Engineer: A leucine sits on a loop at this site, among helices and strands. The target is the chromosome segregation protein ParM from Alteromonadales, or possibly one domain of it.

Target sequence: MRISKTQKDVLLVLYHILSKGVLRPIPSADLLAMINSSRDKALAASNFRVSCHTLADNGLIQLTRGSGLQLQWQLTQEGIKMTTPLYAAWINPLKT

Starting nanobody: EVQLVESGGGLVQAGGSLRLSCVASGITIENLVMAWYRQPPGNERDWVATILPDITNYADSVKGRFTVSRDNAKNTLYLQMNSLEPEDTATYYCWDYKSNIWGQGTLVTVSS

How do they meet?

Analyst: The structures and binding changes all come from a model's predictions for each variant, not from measurement. Numbering is sequential along each chain, without an antibody scheme. That target leucine, Leu23, touches the binder's Tyr37, Trp95 and Trp102. CDR2 lies against target helices around Ser19 and Thr84, while CDR3 reaches target Gln74 and Ile80. The best design so far is the template for each round.

Engineer: What happens with Asn57→Trp in CDR2 and Tyr97→Pro in CDR3?

Analyst: Predicted affinity decreases sharply, and the model cannot place the binder reliably. In the template, Asn57 hydrogen-bonds to the target's Ser19 backbone. Tyr97 rests on target Leu18 and Ile80 and bonds to Gln74 and the Leu75 backbone. Tryptophan is much bulkier than asparagine, and proline lacks tyrosine's aromatic ring and hydroxyl, so either could be responsible.

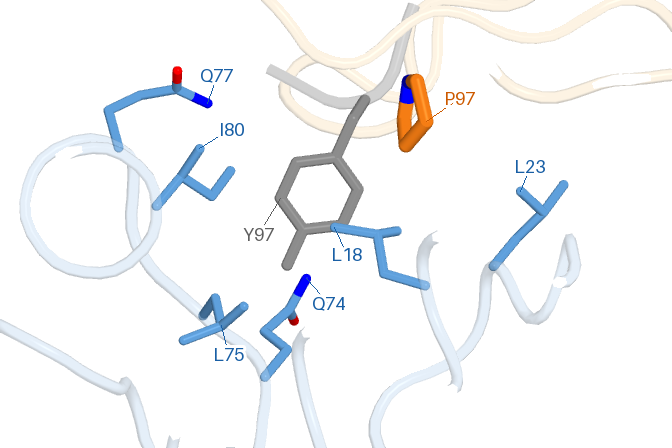
Tyr97→Pro laid onto the earlier pose near target Leu18, Gln74 and Ile80, with the old side chain gray, the new one orange and target residues blue. These views use one predicted model apiece and draw its polar contacts as dashes; the text goes by what most predictions agree on, which may be fewer bonds.

Engineer: And Leu32→Asn, Ile55→Phe and Asn100→Gln together?

Analyst: Predicted affinity increases, and this becomes the template. In CDR2, Ile55 touches only target Tyr87, whereas Phe55 also reaches Tyr15, Ala88 and Ile91. A broad ring plausibly suits that hydrophobic patch. Position 32 in CDR1 loses a faint touch on target Gln77, and Gln100 in CDR3 brushes Gln74. No substitution can be credited alone.

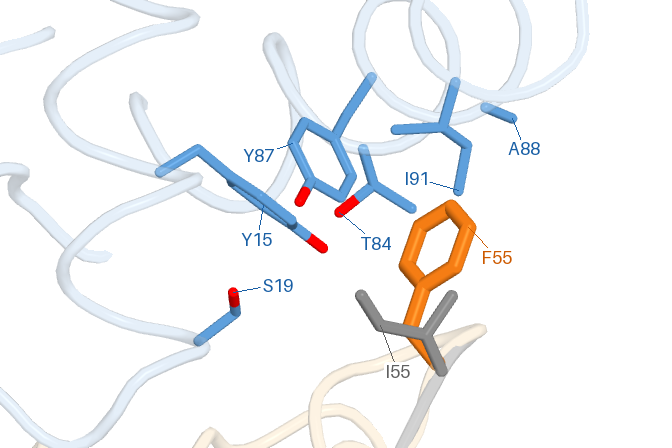
Ile55→Phe beside target Tyr15, Tyr87, Ala88 and Ile91.

Engineer: What about Thr28→Ser and Asn31→Tyr, both in CDR1?

Analyst: The pair decreases predicted affinity, so the template stays. Neither position holds a steady target contact before or after, which leaves the loss unexplained.

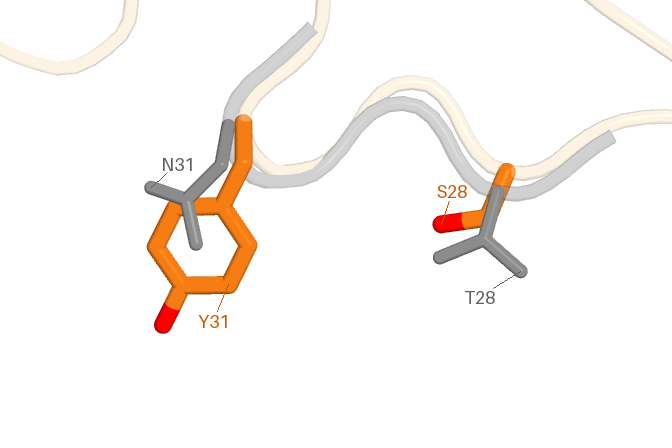
Thr28→Ser and Asn31→Tyr, with no target residue close enough to draw.

Engineer: How do Asp54→Ile in CDR2 and Tyr97→His fare?

Analyst: Predicted affinity decreases. Ile54 leans on target Thr84 just as aspartate does. His97 keeps target Leu18 and Ile80, but trades the bonds to Gln74 and Leu75 for one to Gln77. The shorter ring may fall short of tyrosine's partners, though Ile54 could contribute too.

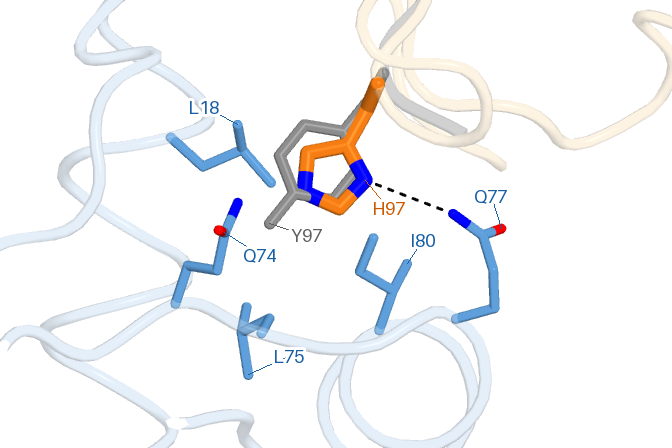
Tyr97→His among target Leu18, Gln74, Leu75, Gln77 and Ile80.

Engineer: Take Leu52→Ile in CDR2 with Lys98→Val in CDR3.

Analyst: Here predicted affinity decreases, and the pose shifts. Ile52 adds target Leu18 to leucine's contacts with Tyr15 and Ser19. Val98 keeps lysine's contact with target Gln77, and its backbone bonds to Gln62 and Gln74. CDR1 gains contacts too, but binder Val33 leaves target Leu18, and framework Tyr37 and Trp47 lose their holds on target Gly21 and Lys20. Those losses may outweigh the gains.

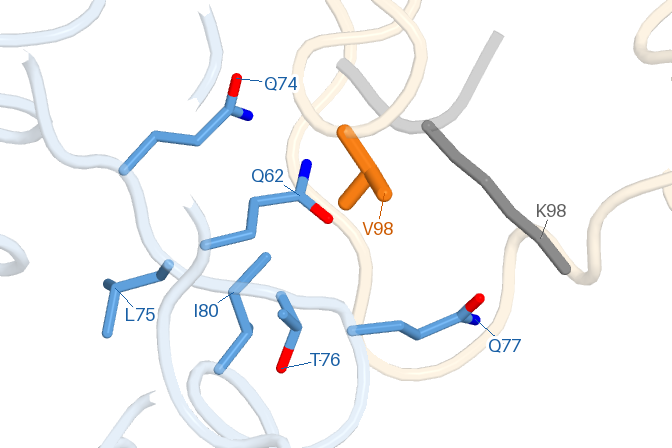
Lys98→Val near target Gln62, Gln74 and Gln77.

Engineer: What do Asp54→Lys and Asn57→Val do?

Analyst: They bring a large decrease in predicted affinity, with no trustworthy pose. Valine's side chain cannot replace Asn57's hydrogen bond to the target's Ser19 backbone, and lysine reverses the charge beside target Thr84. Either might be the cause.

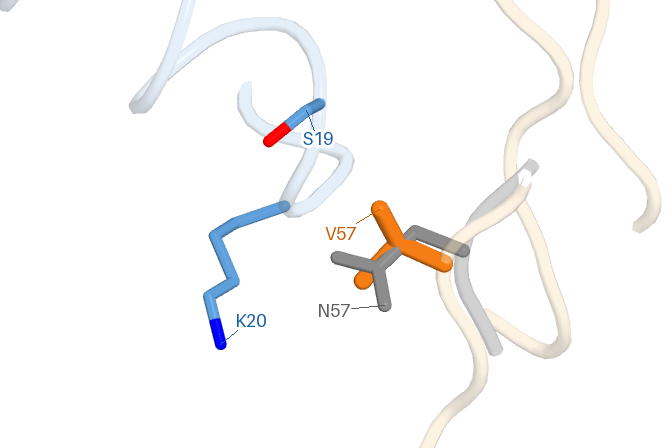
Asn57→Val beside target Ser19 and Lys20.

Engineer: Suppose Lys98→Val is paired with Thr50→Val in CDR2.

Analyst: Predicted affinity increases, and both substitutions enter the template. Position 50 moves from target Ser19 to Leu23, a natural partner for a nonpolar side chain. Val98 touches target Gln77 and gains a backbone bond to Gln74. Binder Tyr97 now reaches Leu23 too, Phe55 trades target Tyr15 and Tyr87 for Ser19, and Tyr37 loses its bond to Gly21. Val98 appears in both a loss and a gain, so its companion substitution seems to matter.

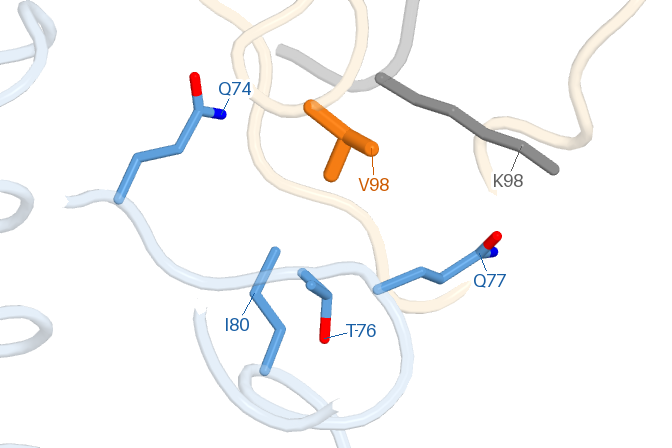
Lys98→Val beside target Gln74, Thr76 and Gln77.

Engineer: And Val50→Thr with Val98→Ala?

Analyst: Predicted affinity decreases steeply. Thr50 leaves target Leu23 for Ser19, bonding to its backbone, while Ala98 still touches target Gln77 but loses the Gln74 bond. The surrounding contacts largely revert. Even with binder Tyr37's bond restored, the polar contacts apparently fail to compensate.

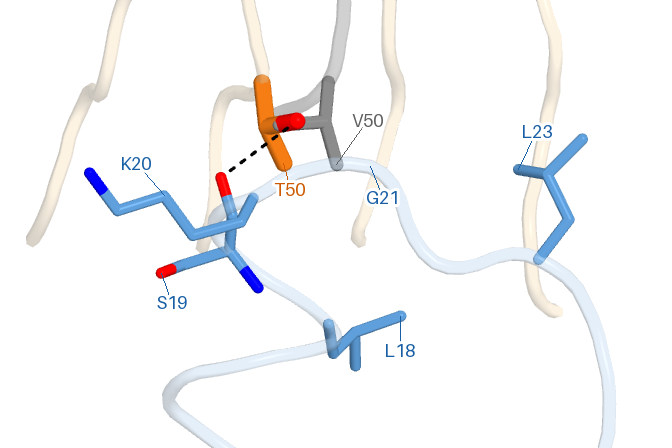
Val50→Thr near target Ser19, Gly21 and Leu23.

Engineer: What comes of Thr28→Ala and Val98→Thr?

Analyst: A decrease in predicted affinity. Ala28 gives up a marginal contact with target Gln77. Thr98 stays against Gln77 but loses the backbone bond to target Gln74. Threonine is shaped like valine, so its polarity may change how the loop sits, although Ala28 clouds that inference.

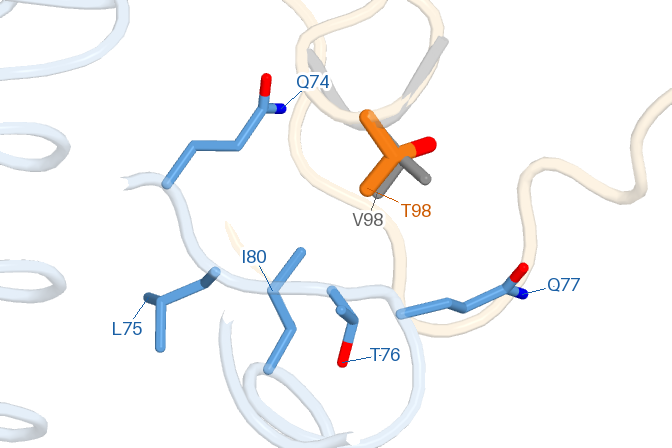
Val98→Thr near target Gln74 and Gln77.

Engineer: How about Thr28→Val, Val50→Ile and Tyr97→Ile?

Analyst: Predicted affinity decreases greatly, and no dependable pose emerges. In the template, Thr28 grazes target Gln77 and Val50 meets Leu23, while Tyr97 spans Leu18, Leu23, Gln74, Leu75 and Ile80. Losing that ring and hydroxyl is a plausible cause, but it is not isolated.

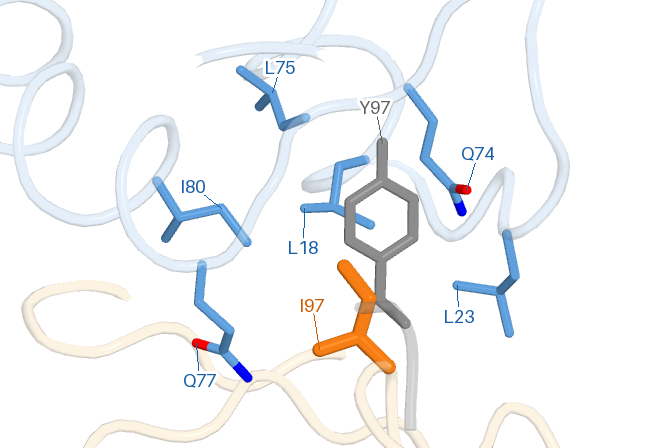
Tyr97→Ile among target Leu18, Leu23, Gln74 and Ile80.

Engineer: What of Thr28→Ser with Leu52→Gly?

Analyst: This pair increases predicted affinity and is carried forward as the template. Gly52 gives up leucine's contacts with target Tyr15, Leu18 and Ser19, and binder Val33 leaves Ile80. However, Phe55 regains Tyr15, the backbones of Ser28 and Glu30 bond to target Gln77, and Asn31 meets Lys81. Removing bulk may let the loops settle differently, though Ser28's share is unknown.

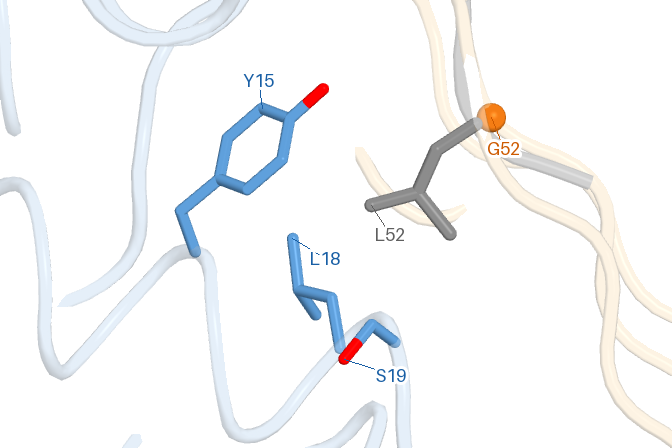
Leu52→Gly facing target Tyr15, Leu18 and Ser19.

Engineer: Now Asn32→Ile and Phe55→Asp?

Analyst: Predicted affinity decreases heavily, leaving the binder's placement uncertain. Asn32 only skims target Gln77 and Ile80, whereas Phe55 covers Tyr15, Leu18 and Ser19. A charge on that largely nonpolar surface is probably costly, but Ile32 may also hurt.

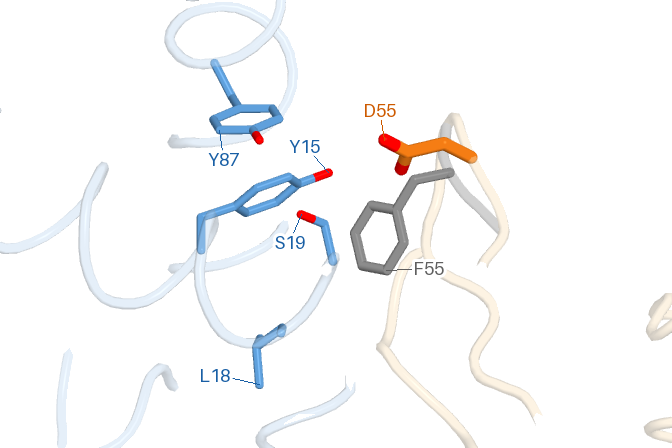
Phe55→Asp laid onto the earlier pose near target Tyr15, Leu18 and Ser19.

Engineer: What follows from Val50→Thr with Asp54→Pro?

Analyst: The decrease in predicted affinity is large. Thr50 keeps target Leu23 this time, but brings a hydroxyl to a nonpolar contact. Pro54 leaves target Thr84 for Tyr15 and Tyr87, and its rigid ring may distort CDR2.

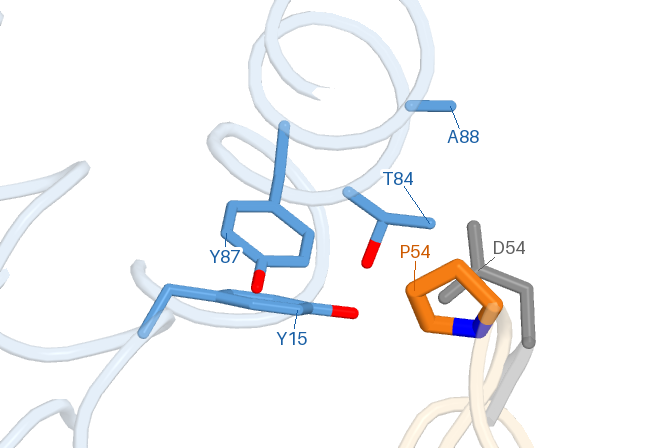
Asp54→Pro near target Tyr15, Thr84 and Tyr87.

Engineer: And Ile27→Leu in CDR1 with Val50→Ile?

Analyst: Predicted affinity decreases. Leu27 loses a light touch on target Gln77. Ile50 keeps target Leu23 and adds Ser19 and Gly21, while binder Trp47 loses Gly21. The extra carbon may simply crowd out a neighbor.

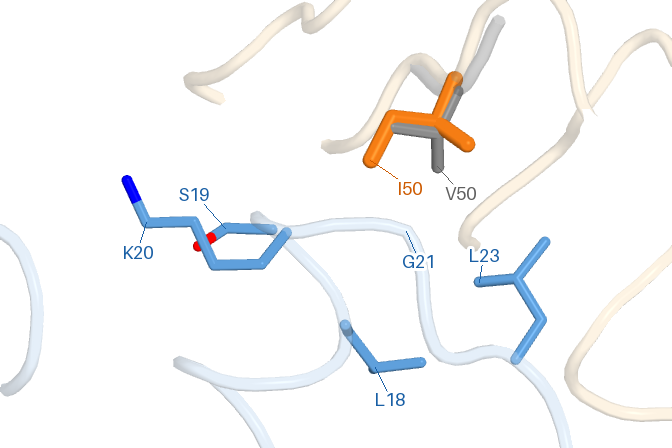
Val50→Ile against target Ser19, Gly21 and Leu23.

Engineer: What about Asn31→Lys and Ala35→Gly in CDR1, plus Val50→Met?

Analyst: Together they decrease predicted affinity substantially. Lys31 leaves target Lys81, perhaps through charge repulsion, and hardly reaches Ile80. Gly35, like alanine, just brushes target Leu23. Met50 adds target Gly21 to Leu23, and binder Trp95 bonds to the Leu23 backbone, but CDR1's bonds to Gln77 disappear, which may matter more.

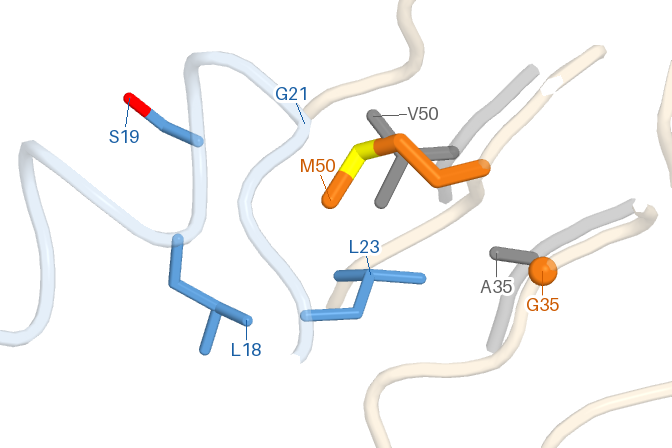
Val50→Met and Ala35→Gly near target Gly21 and Leu23.

Engineer: Consider Phe55→Pro with Tyr97→Thr.

Analyst: Predicted affinity decreases drastically, without a credible pose. Both rings border target Leu18 in the template, Phe55 extending to Tyr15 and Tyr97 to Gln74 and Ile80. The smaller replacements probably cannot cover those surfaces.

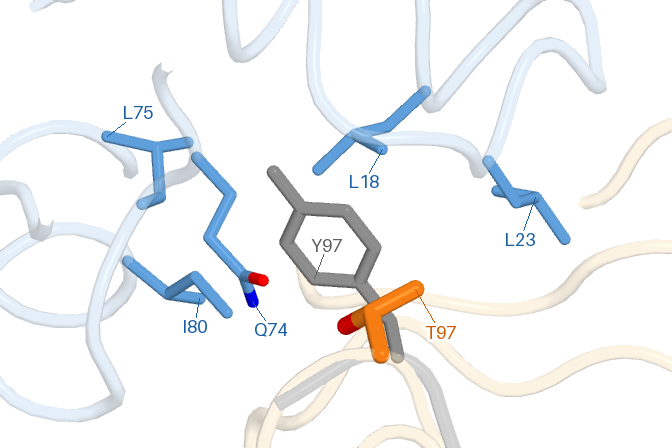
Tyr97→Thr laid onto the earlier pose near target Leu18, Gln74 and Ile80.

Engineer: And Phe55→Trp with Tyr97→Ile?

Analyst: That gives a large decrease in predicted affinity. Trp55 keeps target Tyr15 and Ser19 and hydrogen-bonds to Tyr15, but loses Leu18. Ile97 retains only target Leu18 and Gln74, without tyrosine's hydrogen bonds. Binder Val98 loses its bond to Gln74, and Gln100 swaps its bond to the target's Leu23 backbone for one to Gln74. This suggests that Tyr97 helps organize CDR3.

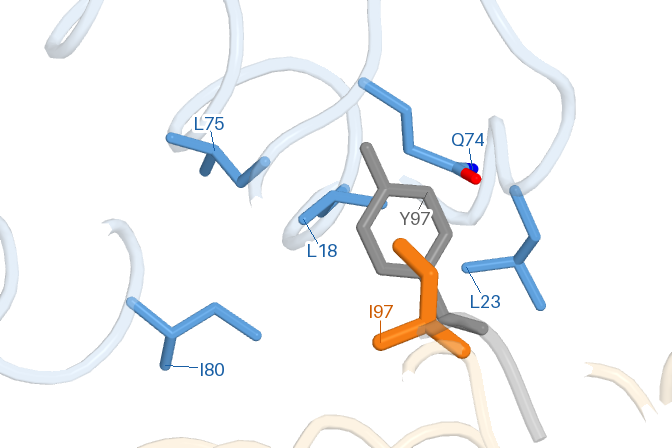
Tyr97→Ile among target Leu18, Leu23, Gln74 and Leu75.

Engineer: What happens with Asn32→Val and Ala35→Asn?

Analyst: Predicted affinity decreases by a wide margin. Val32 and Asn35 make firmer contact than their predecessors with target Gln77 and Leu23, respectively. Yet binder Ser28 and Glu30 lose their bonds to Gln77, and Asn31 leaves Lys81. Closer local contact seems to come at the expense of the rest of CDR1.

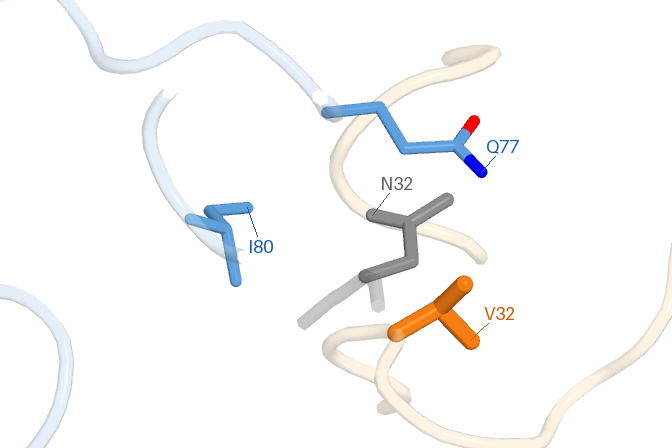
Asn32→Val beside target Gln77 and Ile80.

Engineer: Which design is best overall?

Analyst: The template carrying Thr28→Ser, Leu32→Asn, Thr50→Val, Leu52→Gly, Ile55→Phe, Lys98→Val and Asn100→Gln. Its predicted affinity is far above the start's, and its interface is modelled with confidence.

Final sequence: EVQLVESGGGLVQAGGSLRLSCVASGISIENNVMAWYRQPPGNERDWVAVIGPDFTNYADSVKGRFTVSRDNAKNTLYLQMNSLEPEDTATYYCWDYVSQIWGQGTLVTVSS

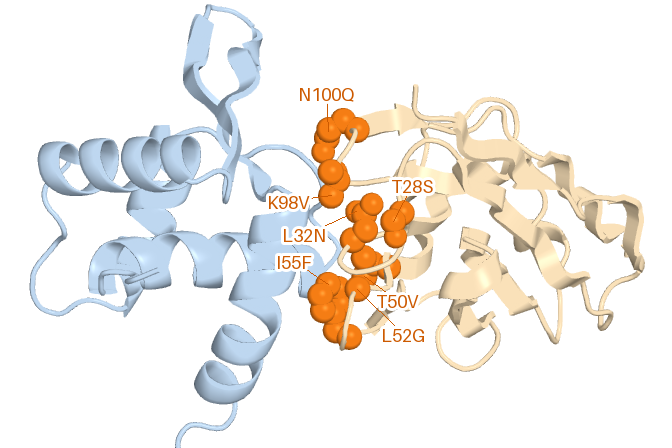
The final complex, with the target pale blue, the binder pale orange and side chains that differ from the start as orange spheres.

Engineer: So what does this target want from a binder?

Analyst: The predictions favor aromatic rings on either side of target Leu18. Binder Tyr97 combines hydrophobic packing with hydrogen bonds to target Gln74 and Leu75, and Phe55 covers target Tyr15 and Ser19. Target Leu23 suits a compact nonpolar Val50, alongside binder Tyr37 and Trp95.

Around that core, they favor Asn57 bonding to the target's Ser19 backbone, Asp54 at target Thr84, and Val98 with its backbone bonded to target Gln74. Gly52 with Ser28 accompanies a CDR1 whose backbone engages target Gln77.

They disfavor variants that replace Tyr97, Phe55 or Asn57, put a polar or larger side chain at binder position 50, or pull CDR1 off target Gln77. Because substitutions come in groups, each preference is an inference.